# Antibody Fv variants against a glutaredoxin-like domain (DUF836)

The target, a glutaredoxin-like domain (DUF836): MGGMTPLPRMSRKAQAPGRRRPPEERLVTLIGKPGCHLCDDARRIVADVCGRTGAAWEEKDITRDAELHRRYWEQIPVVLVDGEQHDFWRVDAERLRRALGA

The starting Fv, numbered sequentially along each chain: VH: EVQLVQSGAEVKKPGSSVKVSCKASGGTFKDYHMSWVRQAPGQGLEWMGVIYQLVDVPDYAQKFQGRVTITADESTSTAYMELSSLRSEDTAVYYCARYGPGSSPNPQTYWGQGTLVTVSS VL: NFMLTQPHSVSESPGKTVTISCTRSSGSIRRTSVQWYQQRPGSAPTTVIYRNSIRASGVPDRFSGSIDSSSNSASLTISGLKTEDEADYYCQSYDDDEPRFVFGGGTKLTVL

Predicted starting complex, target first:
Amino acid sequence: MGGMTPLPRMSRKAQAPGRRRPPEERLVTLIGKPGCHLCDDARRIVADVCGRTGAAWEEKDITRDAELHRRYWEQIPVVLVDGEQHDFWRVDAERLRRALGA
Amino acid sequence: EVQLVQSGAEVKKPGSSVKVSCKASGGTFKDYHMSWVRQAPGQGLEWMGVIYQLVDVPDYAQKFQGRVTITADESTSTAYMELSSLRSEDTAVYYCARYGPGSSPNPQTYWGQGTLVTVSS
Amino acid sequence: NFMLTQPHSVSESPGKTVTISCTRSSGSIRRTSVQWYQQRPGSAPTTVIYRNSIRASGVPDRFSGSIDSSSNSASLTISGLKTEDEADYYCQSYDDDEPRFVFGGGTKLTVL
């Protein structure tokens, strides 16, 4: 079972800030673990922002995936928007809403 | 309040193995990670590897891949580092260090007292 | 895959201020947190700063940590230098792209 080698990001953040699809077409991913107080706070914020904007969201648990753990344990809770890291540790509702184009 | 207590100094012959223990107290063992870091005489700190206790998976520095094994026993709150095929260049003080995620209630790094391993004929 | 570069040594007089730099070679210094460790001769390291700028328990407020995106570096600043501050200082960060713990080469601080 081989891993995939993703293409490296070129230079600085190439995400086209300001070139955002409507929130209904976006995906927010919250990466955390059970028993993490900051993750609980982040979940509440992500759920509220996504509920208000119409963006979909999902949650991933680093305790169930060793590769997620290696990548994110130092930073959790981590918020991704369409797979790109948006924020970590403390999530700001207004910054997330703006990232979704709302 | 967090303490890491390591096993005592060892003198080893080239080609043998050493296993150093690190017992943690004063916190939840499983929520943290235990690194092993060595320091040769007069040198800087050299990371060897880590065990992520929560998922029971190690990562090793490339230099030590194939010679080092890092494990943890949650029931005794103890991490272990075993280094095989010892050479004189492996003479060093070996430290365990506990790291926590930024989200943990106590993310400060704590260090063991160190274990001197001397490799000589 | 990045390195953390520190000056080999710094010196300054008692009562003055010194800053020890820690420059990340690739990727952003903001990607993961930076820790600072103090090691006095013959002793194990102890944590002075964690998560970029938070002082560890019992560390005097004359120790401070910061990061600077423009120079891609972290800094440990010690004001009101005392002879007891004479030690080796190491920065450390985590590489989340190729999981490993990265230490700077260390800086010997001499208080003259």

Every structure and effect on binding described here was computed from a prediction of the complex, not measured.

## Trial 1: light T32S

Light T32S, in CDR-L1, left the modelled interaction about as strong as in the starting design, which remained the parent. Threonine had rested against target E74, whereas serine only grazed target E74 and W89. The lost methyl group apparently contributed little.

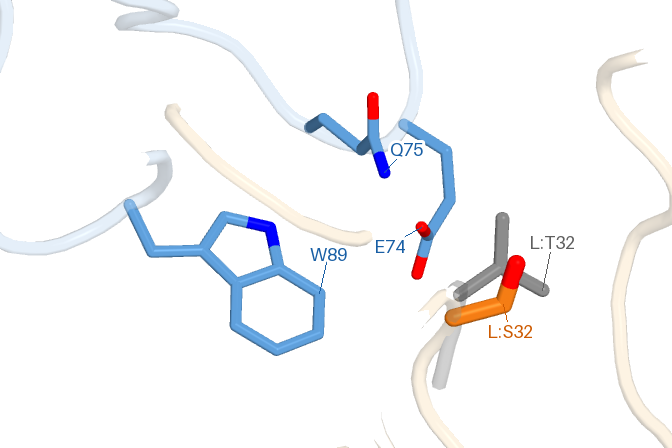
Light T32S, with the old side chain in gray, the new one in orange and target E74, Q75 and W89 in blue. Dashes in these pictures mark polar contacts in a single prediction; the text counts only contacts that most of the models share.

## Trial 2: heavy P101L

With heavy P101L in CDR-H3, the modelled interaction got stronger, and this variant became the parent. Proline had lain against target W73, while leucine reached target K33. Heavy H33 also gained a hydrogen bond to target H69 and heavy L54 met target I62, although light Y94 lost contact with target E74. The benefit may have come from leucine's longer hydrophobic side chain or from freeing the backbone of proline's ring.

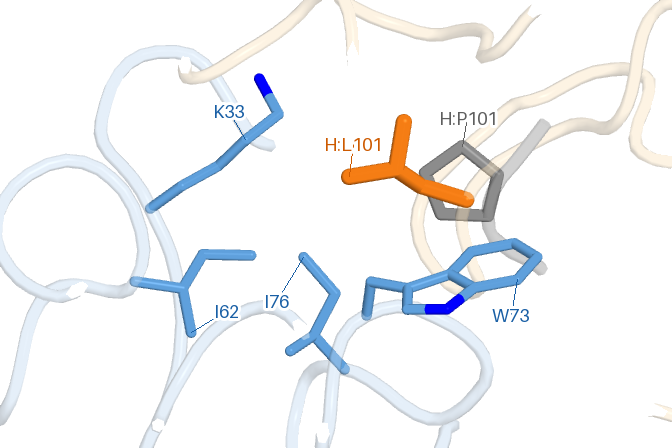
Heavy P101L among target K33, I62, W73 and I76.

## Trial 3: heavy S103Y

The CDR-H3 swap heavy S103Y weakened the modelled interaction and was dropped. Serine had touched target C36 and I76 and shared a backbone hydrogen bond with the latter. Tyrosine added contact with target K33 but lost that bond, and the salt bridge between heavy D31 and target K33 disappeared too. The bulky ring probably disturbed a close backbone fit.

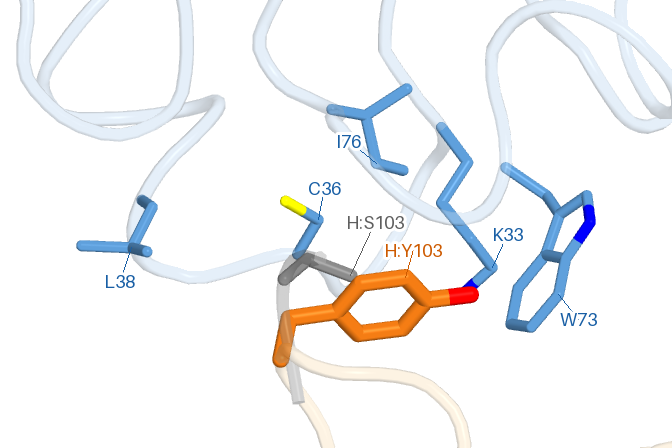
Heavy S103Y beside target K33, C36, L38, W73 and I76.

## Trial 4: light R31L

Light R31L made the modelled interaction far weaker, so the parent stood. This CDR-L1 arginine had formed a backbone hydrogen bond with target Q75, despite lying near the like charge of target R71. Leucine removed the charge, but the variant could not be placed reliably on the target, leaving the cause of the loss uncertain.

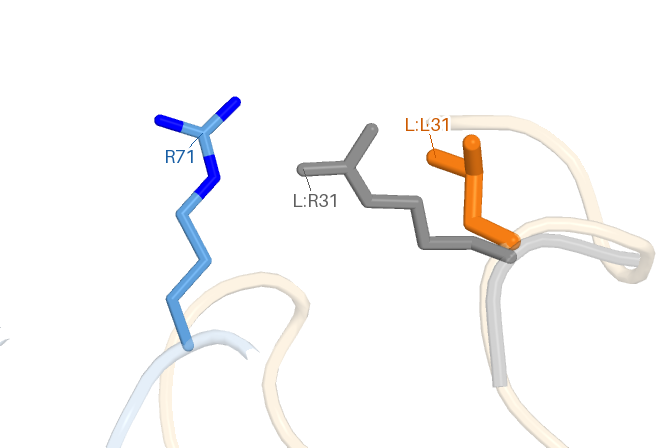
Light R31L near target R71, with the variant laid onto the parent's pose.

## Trial 5: light Y94Q

The modelled interaction became much weaker with light Y94Q in CDR-L3, and tyrosine was retained. It had packed against target W73 and hydrogen-bonded to both that residue and the backbone of target R70. Glutamine offers hydrogen bonds without an aromatic face, which may have mattered, but its predicted pose was too uncertain to interpret.

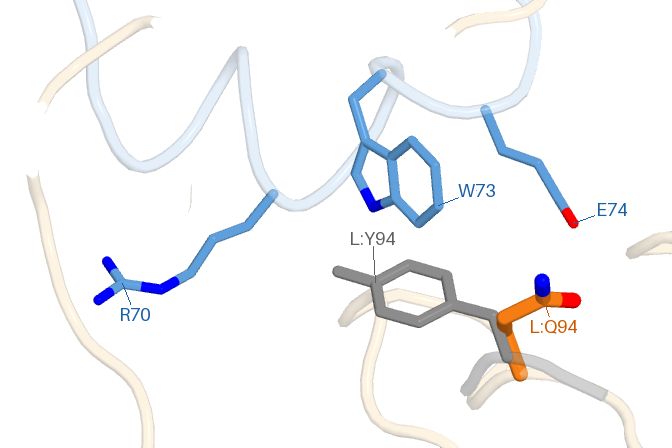
Light Y94Q superimposed on the parent's pose, with target R70, W73 and E74.

## Trial 6: light Q35K

Light Q35K, in CDR-L1, gave a far weaker modelled interaction and was discarded. Glutamine had only brushed target E74, and lysine formed a salt bridge with it. Other contacts appeared as well, but heavy G102 lost its backbone hydrogen bond to target E74, and heavy D31 its salt bridge to target K33. Perhaps accommodating a long, charged side chain cost more than the new pairing returned.

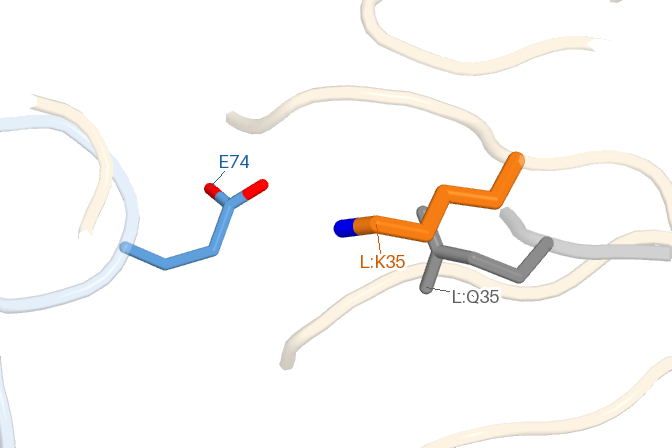
Light Q35K next to target E74.

## Trial 7: light D96N

Light D96N strengthened the modelled interaction and was carried into the parent. In CDR-L3, aspartate had leaned on target R71. Asparagine kept that contact and added hydrogen bonds to target Q75 and Q85, while light R31 gained a backbone hydrogen bond to target Q85. Unlike a carboxylate, an amide can donate hydrogen bonds, which plausibly outweighed losses that included the salt bridge from heavy D31 to target K33.

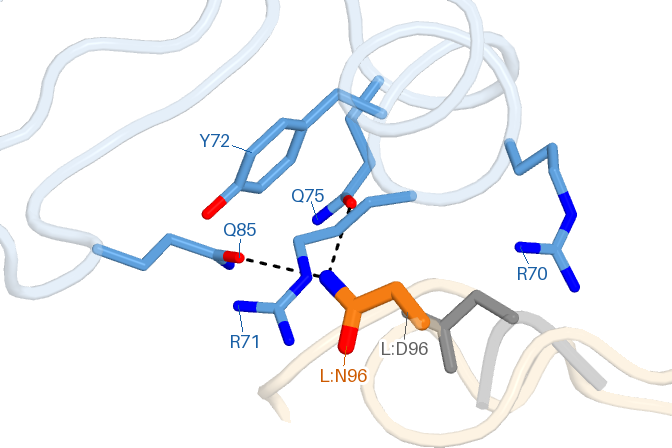
Light D96N with target R70, R71, Y72, Q75 and Q85.

## Trial 8: light N96Q

Lengthening that amide through light N96Q scarcely changed the modelled interaction, and asparagine stayed. Glutamine still touched target R71 and hydrogen-bonded to target Q75, exchanging the bond to target Q85 for one to the backbone of target R71. The site seemed to accept an amide of either length.

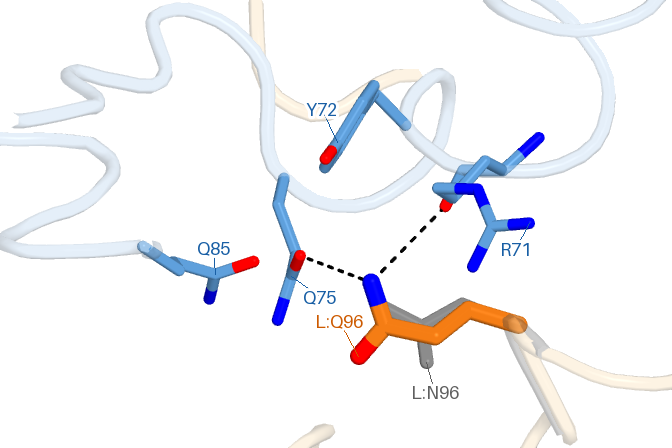
Light N96Q near target R71, Y72, Q75 and Q85, with the parent laid onto the new pose.

## Trial 9: heavy H33V

The modelled interaction grew stronger with heavy H33V in CDR-H1, making this the new parent. Histidine had contacted target H69 and W73, with a hydrogen bond to the former. Valine touched only the tryptophan. Elsewhere, heavy V55 gained target A66 and heavy S103 lost its backbone bond to target I76. A compact hydrophobic group may have fitted better here, even at the price of hydrogen bonds.

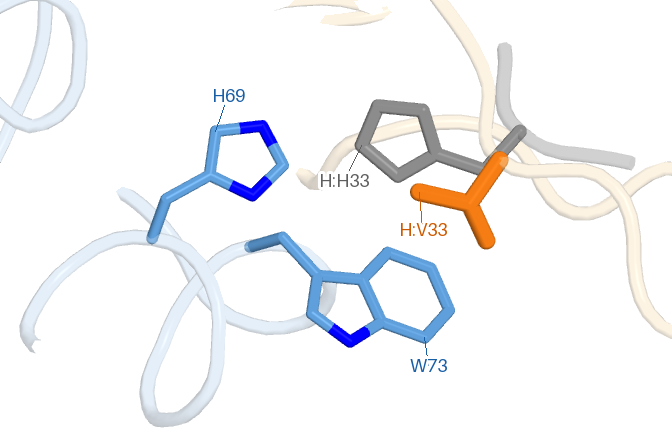
Heavy H33V beside target H69 and W73.

## Trial 10: heavy Y52K

Heavy Y52K, in CDR-H2, greatly weakened the modelled interaction and was not kept. Tyrosine had spanned target H69, R70 and W73. Lysine no longer reached the tryptophan, and heavy V55 parted from target A66. Losing aromatic packing while bringing a positive charge up to target R70 was a likely cause.

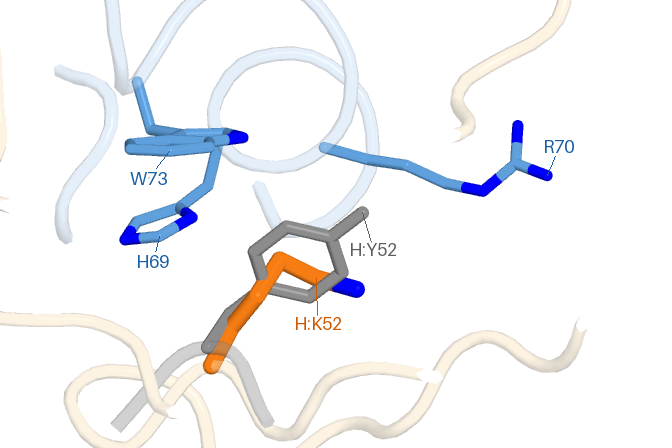
Heavy Y52K among target H69, R70 and W73.

## Trial 11: light S33V

After light S33V in CDR-L1, the modelled interaction was about the same, so the parent stood. Serine had hydrogen-bonded to target E74 and touched target W89. Valine gave up the bond but nestled against target E74, F88 and W89, suggesting an even trade of polar contact for hydrophobic packing.

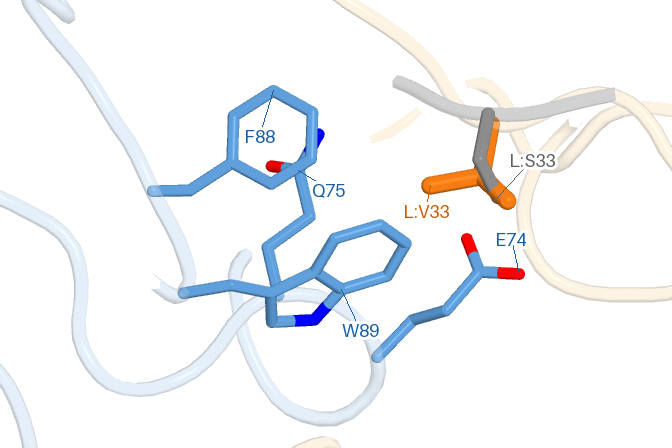
Light S33V with target E74, Q75, F88 and W89.

## Trial 12: light T32N

A weaker modelled interaction followed light T32N, and threonine stayed. In this parent it had rested on target Q75, which asparagine hardly reached. Light R31 also lost its packing against target Q85, though light N96 gained a bond to the backbone of target R71. Since serine had been tolerated earlier, the position may prefer a small hydroxyl side chain to an amide.

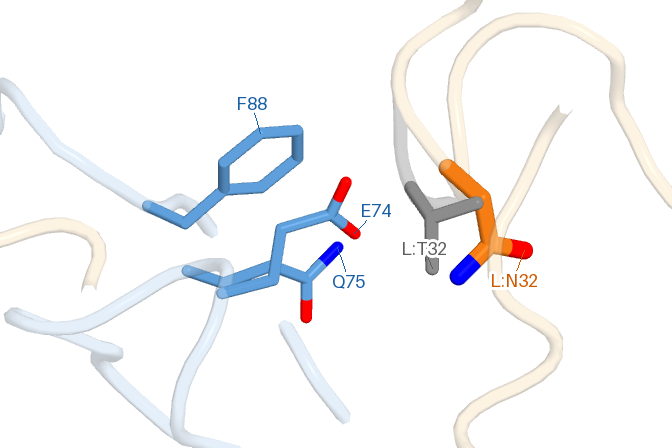
Light T32N near target E74, Q75 and F88.

## Trial 13: light P99G

Light P99G, in CDR-L3, left the modelled interaction weaker and was set aside. Proline had pressed against target R70, which glycine only skimmed. The heavy chain gained contacts, but light R31 lost its hold on target Q85 and light S33 its hydrogen bond to target E74. Removing the side chain probably cost packing and loosened the loop.

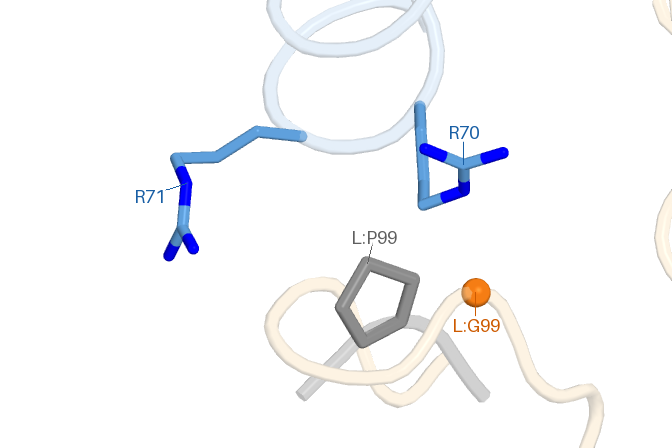
Light P99G beside target R70 and R71.

## Trial 14: heavy Y99F

The modelled interaction held steady with heavy Y99F in CDR-H3, and the swap was not adopted. Both rings lay against target W73, implying that tyrosine's hydroxyl added little.

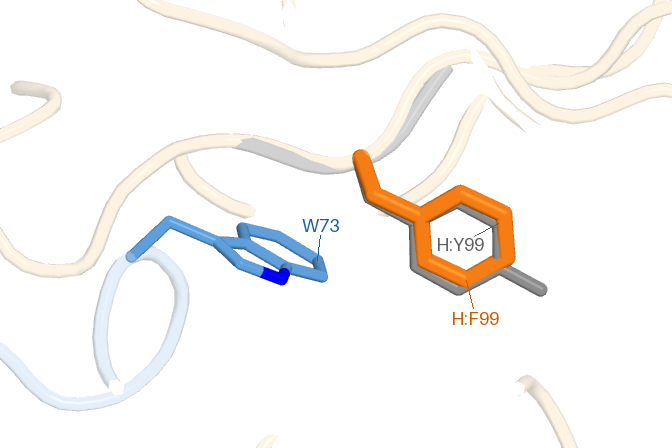
Heavy Y99F next to target W73.

## Trial 15: light S33W

Light S33W made no appreciable difference to the modelled interaction, so serine remained. Tryptophan covered target E74, F88 and W89 and replaced serine's hydrogen bond with one to the backbone of target E74. However, heavy G102 lost its own bond to that backbone, and heavy S103 left target I76. The local gains seemed to be offset in CDR-H3.

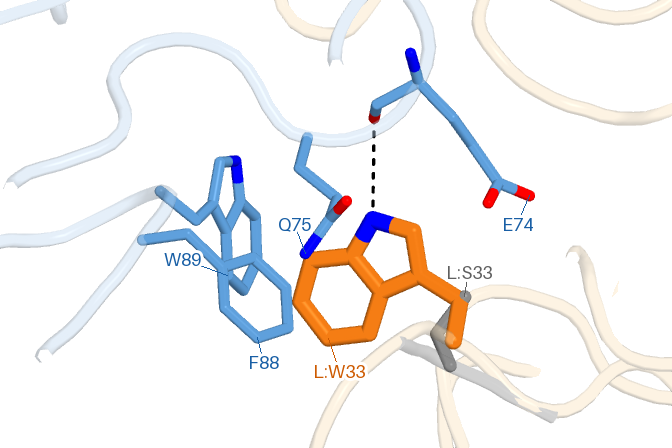
Light S33W among target E74, Q75, F88 and W89.

## Trial 16: light P99L

With light P99L, the modelled interaction stayed level, and the parent kept proline. Leucine preserved the contact with target R70 and extended to target R71, while light Y94 lost its hydrogen bond to target W73. Read alongside glycine, this suggested that the position needed some packing bulk more than proline's particular rigidity.

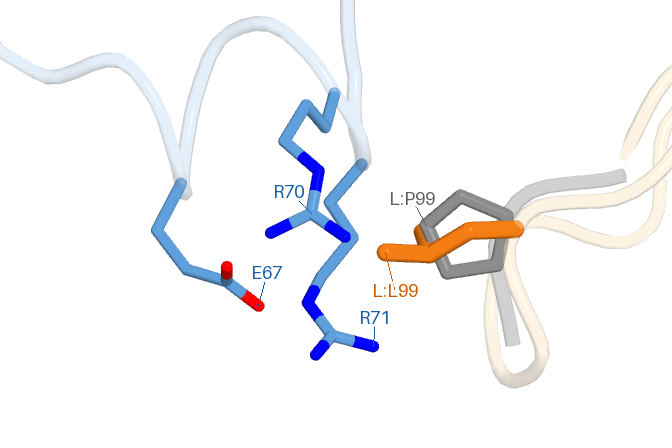
Light P99L with target E67, R70 and R71.

## Trial 17: heavy Y52E

Heavy Y52E made the modelled interaction weaker and was dropped. Glutamate kept tyrosine's contacts with target H69 and R70 and hydrogen-bonded to the histidine. As with lysine, the contact with target W73 vanished, as did that between heavy V55 and target A66. The milder penalty may reflect a more suitable charge near target R70, but neither charge made up for the ring.

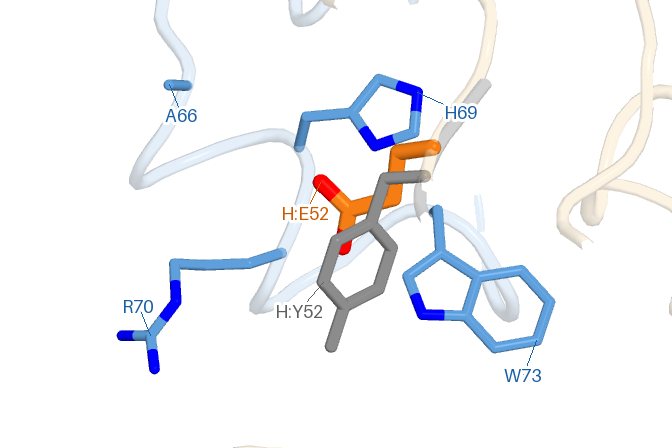
Heavy Y52E near target A66, H69, R70 and W73.

## The best design

The best design carried heavy H33V/P101L and light D96N, and its modelled interaction was far stronger than at the start, with a confidently predicted interface.

Its sequence: VH: EVQLVQSGAEVKKPGSSVKVSCKASGGTFKDYVMSWVRQAPGQGLEWMGVIYQLVDVPDYAQKFQGRVTITADESTSTAYMELSSLRSEDTAVYYCARYGLGSSPNPQTYWGQGTLVTVSS VL: NFMLTQPHSVSESPGKTVTISCTRSSGSIRRTSVQWYQQRPGSAPTTVIYRNSIRASGVPDRFSGSIDSSSNSASLTISGLKTEDEADYYCQSYDNDEPRFVFGGGTKLTVL

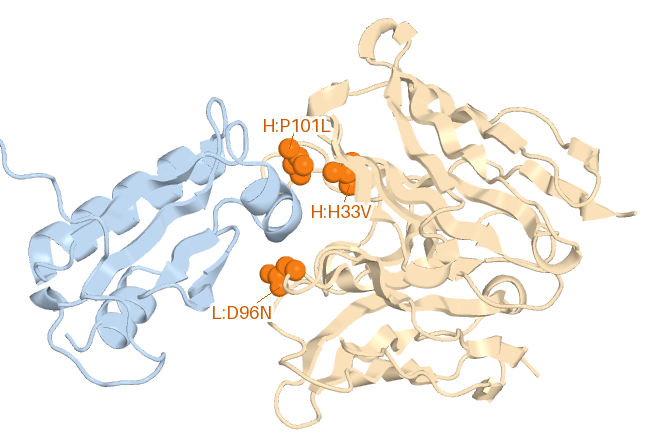
The whole final complex, with the target in pale blue, the binder in pale orange and the side chains of heavy H33V/P101L and light D96N as orange spheres.

## What this target wants from a binder

The predictions favored aromatic and hydrophobic side chains around target W73. These were tyrosines at heavy 52 and light 94, a compact valine at heavy 33, leucine at heavy 101, and tyrosine or phenylalanine at heavy 99. Light F101 joined this cluster but was never varied.

Around target R71, Q75 and Q85, they favored a neutral amide at light 96, arginine over leucine at light 31, and a small hydroxyl side chain at light 32. Target R70 was suited by proline or leucine at light 99. Salt bridges from heavy D59 to target R70 and light D97 to target R71 were present but untested. Light 33 was permissive, accepting serine, valine or tryptophan.

The predictions argued against a charged residue at heavy 52, glutamine at light 94, a bulky ring at heavy 103, glycine at light 99 and lysine at light 35, even though that lysine paired with target E74.